# Side-chain swaps in a minibinder for a bacterial NTF2 family protein

The starting design is a 94-residue helical minibinder that lays its first two helices against a bacterial nuclear transport factor 2 family protein.

Target sequence: MNTNENNNALVIAKAYFEAMANKDIEKLMTLVSDKVTTTSPLGNLEGRESFQNFAEGFARMINKLTLITAFGDNKEAVIVYHSNTIPVPDATVAEYIVVEDNKISSVQVIYDGTPFAAYAATQSKH

Starting design: SVDFDAMTEEELIEYLTDVYLEMNYEVAERLGDPLNNGDFAFLLHLSRSGAAVFAEQHGLSEDFVERFRRSMIREKKRRGRPGDDIDFEYFERQ

A model of the two together, with the target as the first chain:
């Protein structure tokens, strides 16, 4: 099978986005390695269990994810999408995805946290 | 309006904890279910991200976000509700 000529990581990253947008955690988990790492501005998740736990919570809160663009080759990909979730109805998110042995081995989530800081200022709890 | 520059770091942690725990309750209402482990994982990550931007904007201590995270976990556990299915030991080990 000639998978190396078909932008394998890009294909897998698009499947990853589609599975998440459809809240298909079973499919999503078929795409990640046992040792997947997830990084973000604030912390890391190690392994399938923590990845799945986080993804299940995220999926429950999705109203709609809309793909803006995706780029990649055989080894790595970037997806950029709009995220509408219950707590945050308007966010643009990028995810940098690395594939090893036909499984996602790492995901780096990139987003602007400024609206979350501003959220605290608007609550008038003081 | 809130004057964050007039608050100590401990006052800020308490304030942010209250704000983001209220967001947790609002999400649970909209879901129609008590929060589970995954829900708290996502919401805690989100609030930590907000706290990190907040700490950068105000020049706060390097350990501010970690102290905030521990405050969130402690207070979520203390204010826990029947039906919550959250493994707090999991989060405390993180």
């Amino acid at each position: 099978m000639n998978t190396n000529e078909n932008n394998n990581a890009l294909v897998i990253a698009k499947a990853y986005f589609e599975a998440m947008a459809n809240k298909d955690i079973e499919k999503l988990m078929t795409l990640v390695s046992d040792k997947v790492t997830t990084t973000s501005p604030l912390g890391n998740l190690e392994g399938r269990e923590s990845f799945q736990n986080f993804a299940e919570g995220f999926a429950r809160m999705i109203n709609k994810l809309t793909l803006i663009t995706a780029f990649g080759d055989n080894k790595e990909a970037v997806i950029v999408y709009h995220s509408n979730t219950i707590p945050v109805p308007d966010a643009t998110v990028a995810e940098y995805i690395v594939v090893e042995d036909n499984k996602i081995s790492s995901v780096q989530v990139i987003y602007d946290g400024t609206p979350f800081a501003a959220y605290a200022a608007t609550q008038s709890k003081h | 309006s809130v004057d964050f520059d007039a608050m100590t770091e401990e006052e800020l942690i308490e304030y942010l904890t209250d704000v983001y725990l209220e967001m947790n309750y609002e999400v649970a209402e909209r879901l129609g279910d008590p929060l589970n482990n995954g829900d708290f994982a996502f919401l805690l990550h989100l609030s930590r991200s907000g706290a990190a931007v907040f700490a950068e904007q105000h020049g706060l201590s390097e350990d501010f976000v970690e102290r905030f995270r521990r405050s969130m976990i402690r207070e979520k556990k203390r204010r826990g509700r029947p039906g919550d299915d959250i493994d707090f030991e999991y989060f405390e080990r993180q």

Binder helix 2 supplies most of the interface. Its F42, L43 and L46 cover a hydrophobic patch formed by target F54, F58, M61, P87, V88 and F116, while its H45 and S49 hydrogen-bond to target Y111. Helix 1 runs past target I86 and Y119, and binder D33 and D39 form salt bridges with target R60.

All the structures and effects described here come from computer modelling rather than experiment.

## Trial 1

Swapping L to F at position 31, R to Y at 48 and Q to F at 57 is predicted to diminish binding. The F31 ring reaches target M61, but nearby binder V27 loses target I86 and P87, perhaps through crowding. Y48 stays against target L42 without arginine's backbone hydrogen bond, and binder F57 finds no lasting partner.

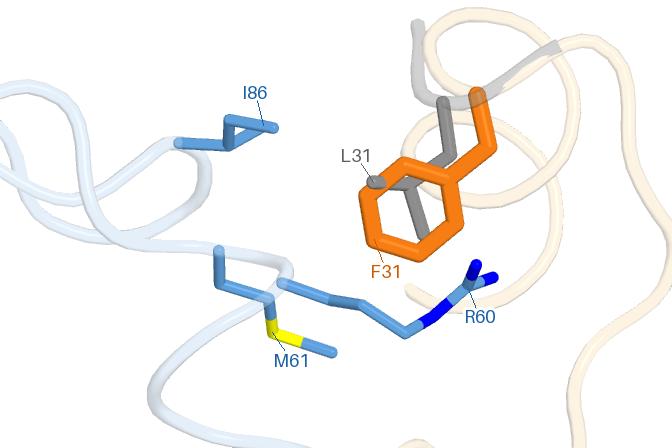
L to F at position 31 beside target R60, M61 and I86, with the old side chain gray, the new one orange and target residues blue. Only one of the repeated predictions is pictured each time, with dashes for its possible hydrogen bonds; the text follows the consensus of the predictions, so the two can differ.

## Trial 2

With Y to E at position 15, V to L at 27 and A to Y at 52, predicted affinity falls sharply. E15 trades a hydrogen bond to the backbone of target A120 for bonds to target S124 and K125, near the probably flexible chain end. Binder L27 and L43 both lose target P87, so the central hydrophobic fit may suffer.

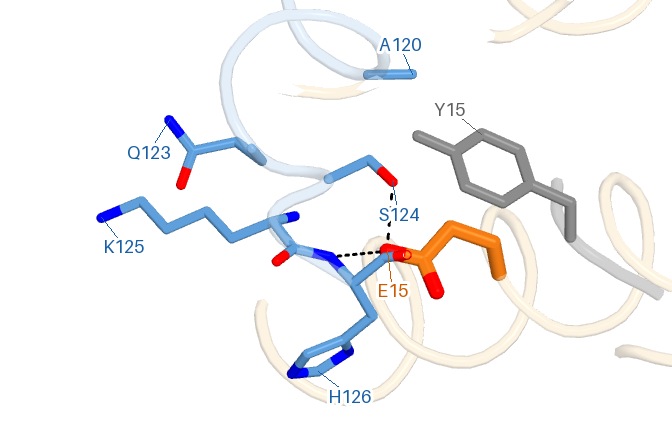
Y to E at position 15, with target A120 and Q123 through H126.

## Trial 3

D to E at position 18, D to V at 39 and S to A at 49 together rank lower. V39 still touches target R60 and M61 but cannot form the salt bridge. A49 remains against target Y111 and F116, minus serine's hydrogen bond, while binder E18 makes no consistent contact.

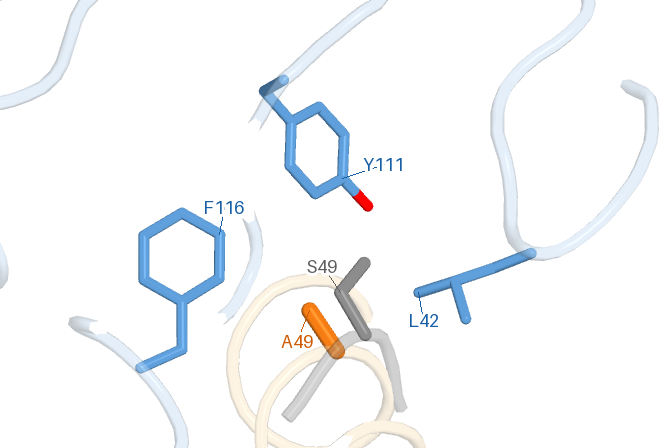
S to A at position 49, with target L42, Y111 and F116.

## Trial 4

Combining D to Y at position 39 with R to L at 48 is predicted to be severely damaging. The binder cannot be placed reliably, so the new contacts are unknown. The swaps remove groups that made a salt bridge to target R60 and a hydrogen bond to the backbone of target L42.

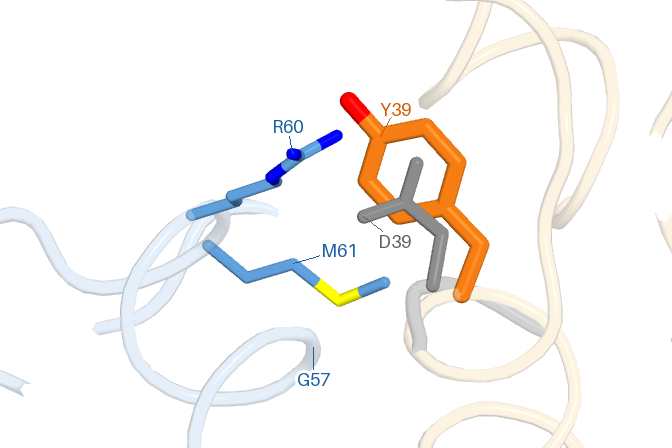
D to Y at position 39, with target G57, R60 and M61.

## Trial 5

The pair L to I at position 43 and A to I at 52 is computed to be unfavorable. I52 touches target L42 as alanine did, but I43 gives up leucine's hold on target M61 and P87. Isoleucine branches closer to the backbone and may be the wrong shape to reach them.

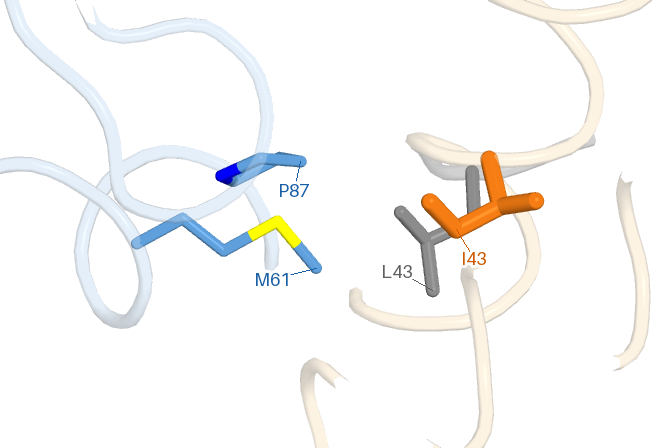
L to I at position 43, with target M61 and P87.

## Trial 6

A variant with E to K at position 26, R to M at 30 and D to W at 33 ranks lower. M30 keeps contact with target I86 but drops the hydrogen bond to its backbone. W33 loses the salt bridge to target R60 and, like binder K26, settles on nothing. Less acidic surface near that arginine is a plausible cost.

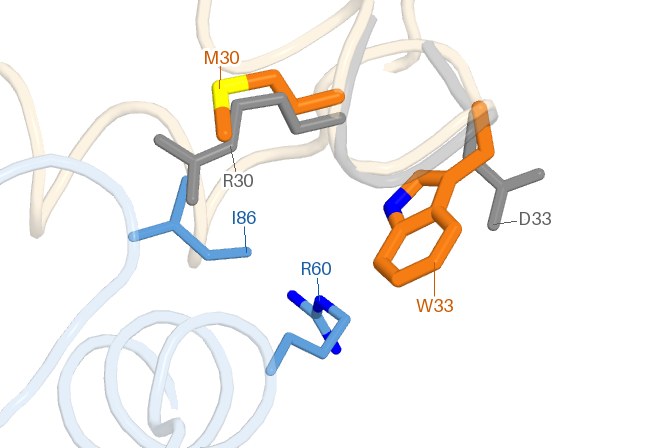
R to M at position 30 and D to W at 33, with target R60 and I86.

## Trial 7

After H to K at position 45 and G to K at 50, predicted affinity falls steeply. No dependable binding arrangement emerges. H45 had rested on target F54 and hydrogen-bonded to target S40 and Y111, a role lysine may fill poorly. Binder G50 lies close to target G113 and F116, where a long side chain may not fit.

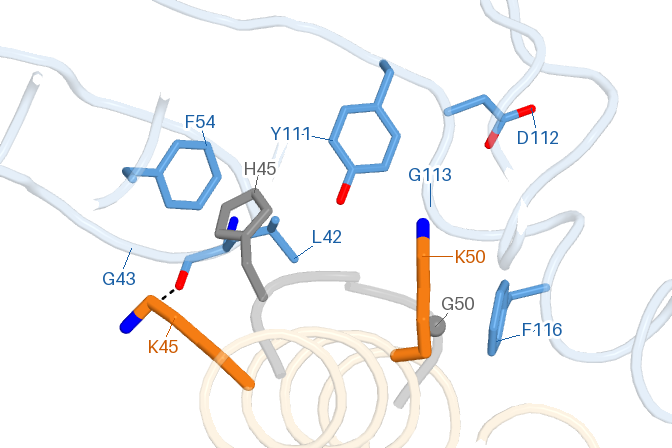
H to K at position 45 and G to K at 50, with target residues including F54, Y111, G113 and F116.

## Trial 8

Y to M at position 20, R to V at 30 and F to M at 42 are jointly predicted to be damaging. M20 cannot make tyrosine's hydrogen bond to the backbone of target F116, and V30 loses the one to target I86. M42 keeps phenylalanine's partners and adds target G57, though a flexible chain may fill this aromatic patch less well.

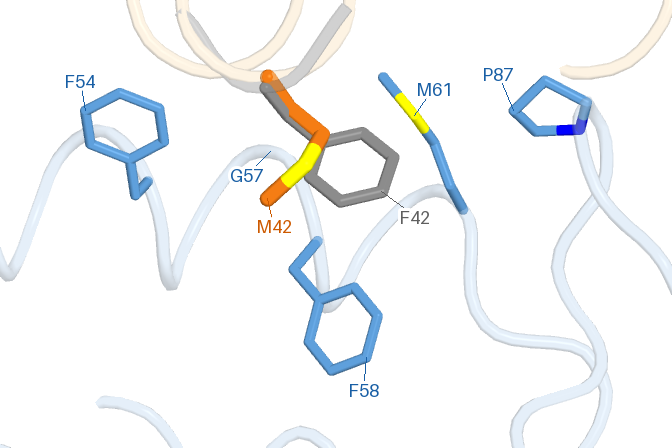
F to M at position 42, with target F54, G57, F58, M61 and P87.

## Trial 9

Swapping R to M at position 48 and S to A at 49 is predicted to boost binding. Both lose a hydrogen bond, yet M48 stays against target L42 and A49 against target Y111 and F116. These greasy neighbors may prefer nonpolar partners, and alanine also favors helix formation. A49 appeared in the lower-ranked trial 3 too, so neither swap can claim the gain alone. Both enter the working design.

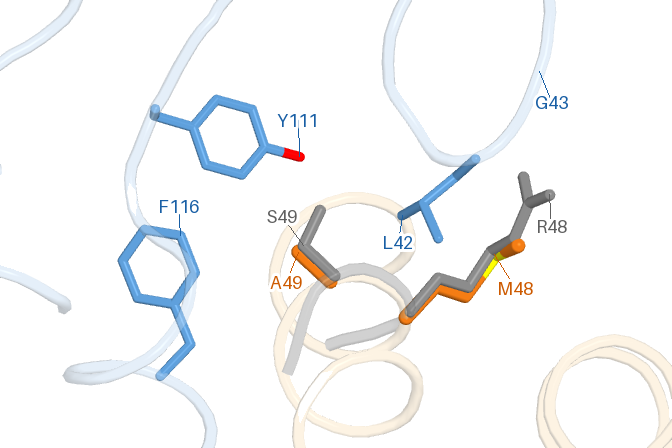
R to M at position 48 and S to A at 49, with target L42, G43, Y111 and F116.

## Trial 10

A to R at position 41, with M back to R at 48, ranks far lower than the new working design. A41 sat against target F54, whereas R41 only grazes target L45, S50 and N53. The restored R48 hardly reaches target L42. A large charged residue at 41 may push the helix out of place.

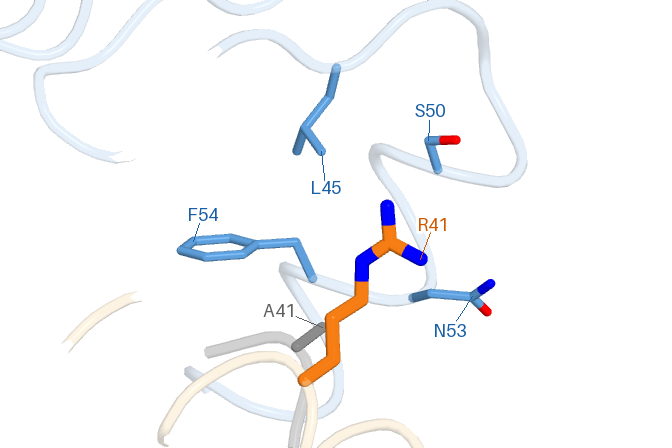
A to R at position 41, with target L45, S50, N53 and F54.

## Trial 11

D to E at position 39 plus A to F at 49 is computed to be highly unfavorable. The complex is too uncertain for its contacts to be read. Glutamate preserves the charge but lengthens the side chain, and phenylalanine may overfill the space beside target Y111 and F116.

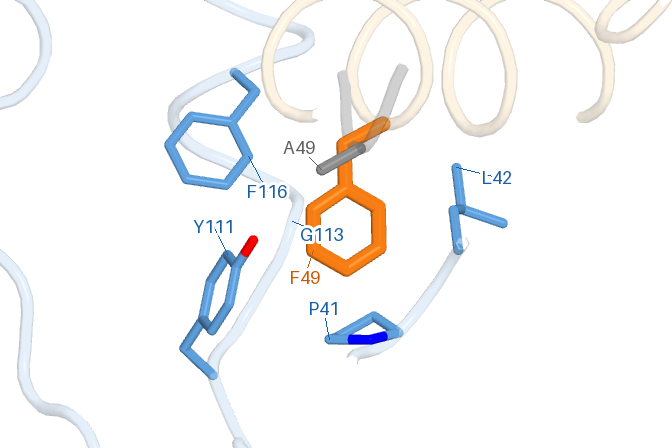
A to F at position 49, with target P41, L42, Y111, G113 and F116.

## Trial 12

Predicted affinity falls with D to N at position 39 and A to M at 49. Neutral N39 keeps target M61 but loses the salt bridge to target R60. M49 spreads toward target P41, L42 and G113 while leaving F116, so touching more residues need not mean a better fit.

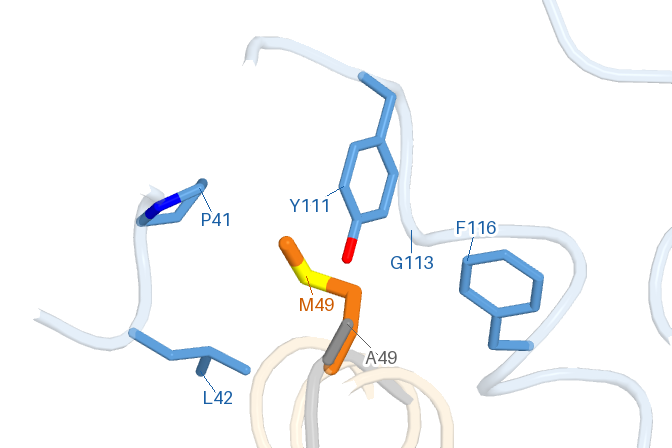
A to M at position 49, with target P41, L42, Y111, G113 and F116.

## Trial 13

S to G at position 1, L to A at 43 and A to E at 49 are predicted to diminish binding greatly. Binder G1 is peripheral, and A43 no longer reaches target M61 or P87. E49 hydrogen-bonds to target S40 and Y111, but that may not repay partly burying a charge and losing contact with target F116.

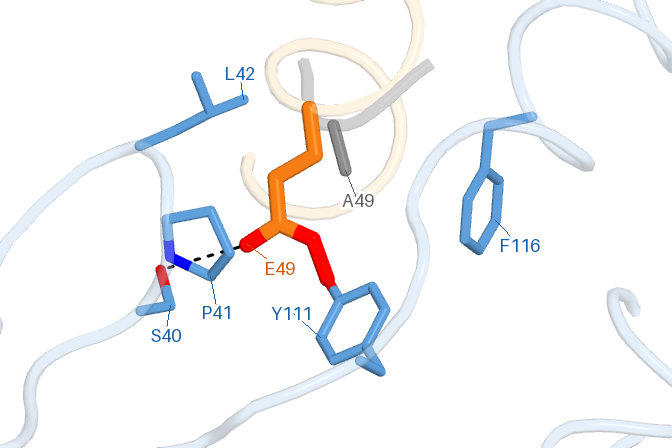
A to E at position 49, with target S40, P41, L42, Y111 and F116.

## Trial 14

The combination of V to L at position 27, A to I at 41 and G to F at 50 ranks much lower. Its placement on the target is unresolved. Each swap enlarges a residue close to the target (27 by M61 and P87, 41 by F54, 50 by F116), so crowding is a reasonable guess.

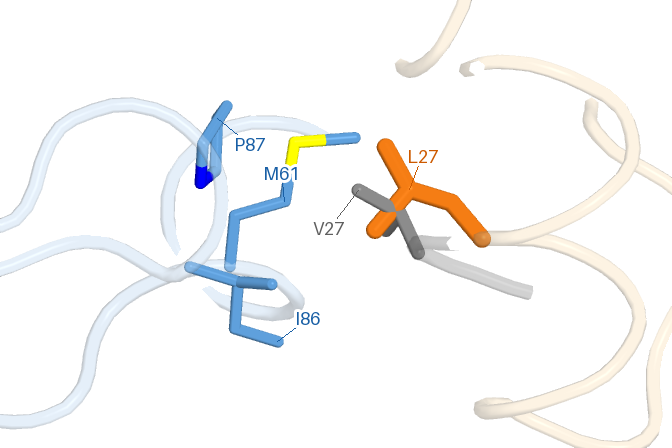
V to L at position 27, with target M61, I86 and P87.

## Trial 15

A to P at position 49 and A to V at 52 are computed to be strongly unfavorable. P49 keeps target Y111 but loses F116, and V52 only brushes target L42. These small contact changes hardly explain the drop. Proline, which lacks a backbone NH, may distort helix 2.

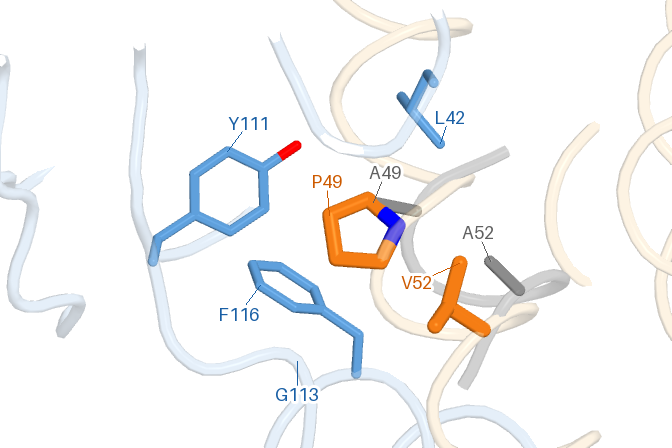
A to P at position 49 and A to V at 52, with target L42, Y111, G113 and F116.

## Trial 16

With M to Y at position 23, R to E at 30 and A to L at 52, predicted affinity rises. Y23 keeps methionine's contacts with target P87 and Y119 and adds a hydrogen bond to the P87 backbone. E30 stays against target I86, and L52 now covers target P41 and L42. The added bond and hydrophobic cover could both help, but their shares are unknown. All three swaps join the working design.

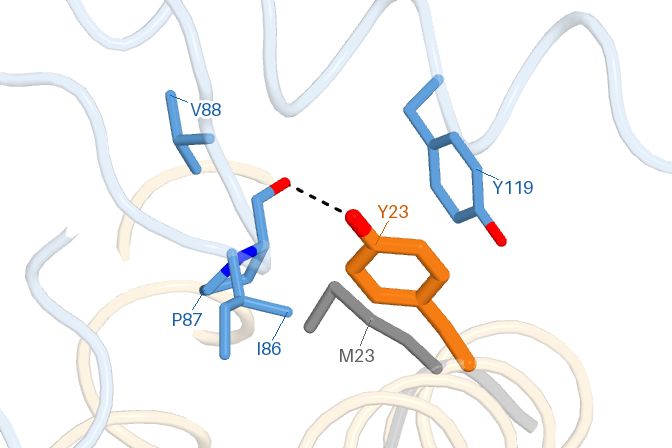
M to Y at position 23, with target I86, P87, V88 and Y119.

## What this target wants from a binder

The best design overall comes from trial 16 and ranks far higher than the start, with a confidently modelled interface. It carries Y23, E30, M48, A49 and L52.

Final design: SVDFDAMTEEELIEYLTDVYLEYNYEVAEELGDPLNNGDFAFLLHLSMAGALVFAEQHGLSEDFVERFRRSMIREKKRRGRPGDDIDFEYFERQ

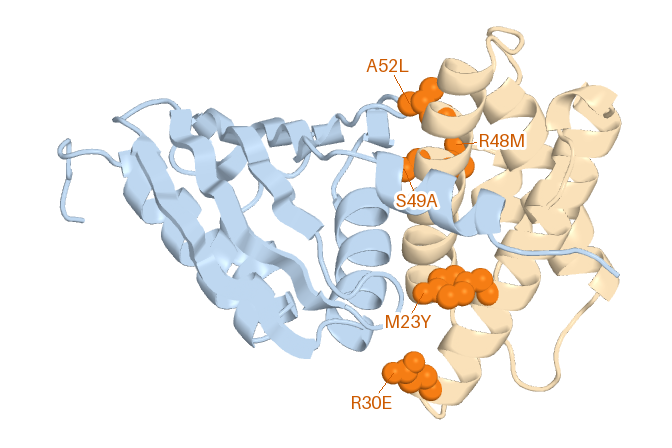
The final complex, with the target pale blue, the binder pale orange and side chains that differ from the start as orange spheres.

Since swaps always come in groups, single-position preferences are inferences. The predictions favor a hydrophobic center of binder V27, F42, L43 and L46 over the patch around target M61 and P87, with binder H45 hydrogen-bonded to target Y111. At the edges they favor aspartates at 33 and 39 facing target R60, tyrosines at 20 and 23 bonding to the target backbone, and nonpolar M48 and L52 against target L42.

They also favor keeping binder positions 41, 49 and 50 small. The changes to avoid, on this computed evidence, are bulk or charge at those positions, proline within helix 2, and replacing D39 or L43, even with a close relative.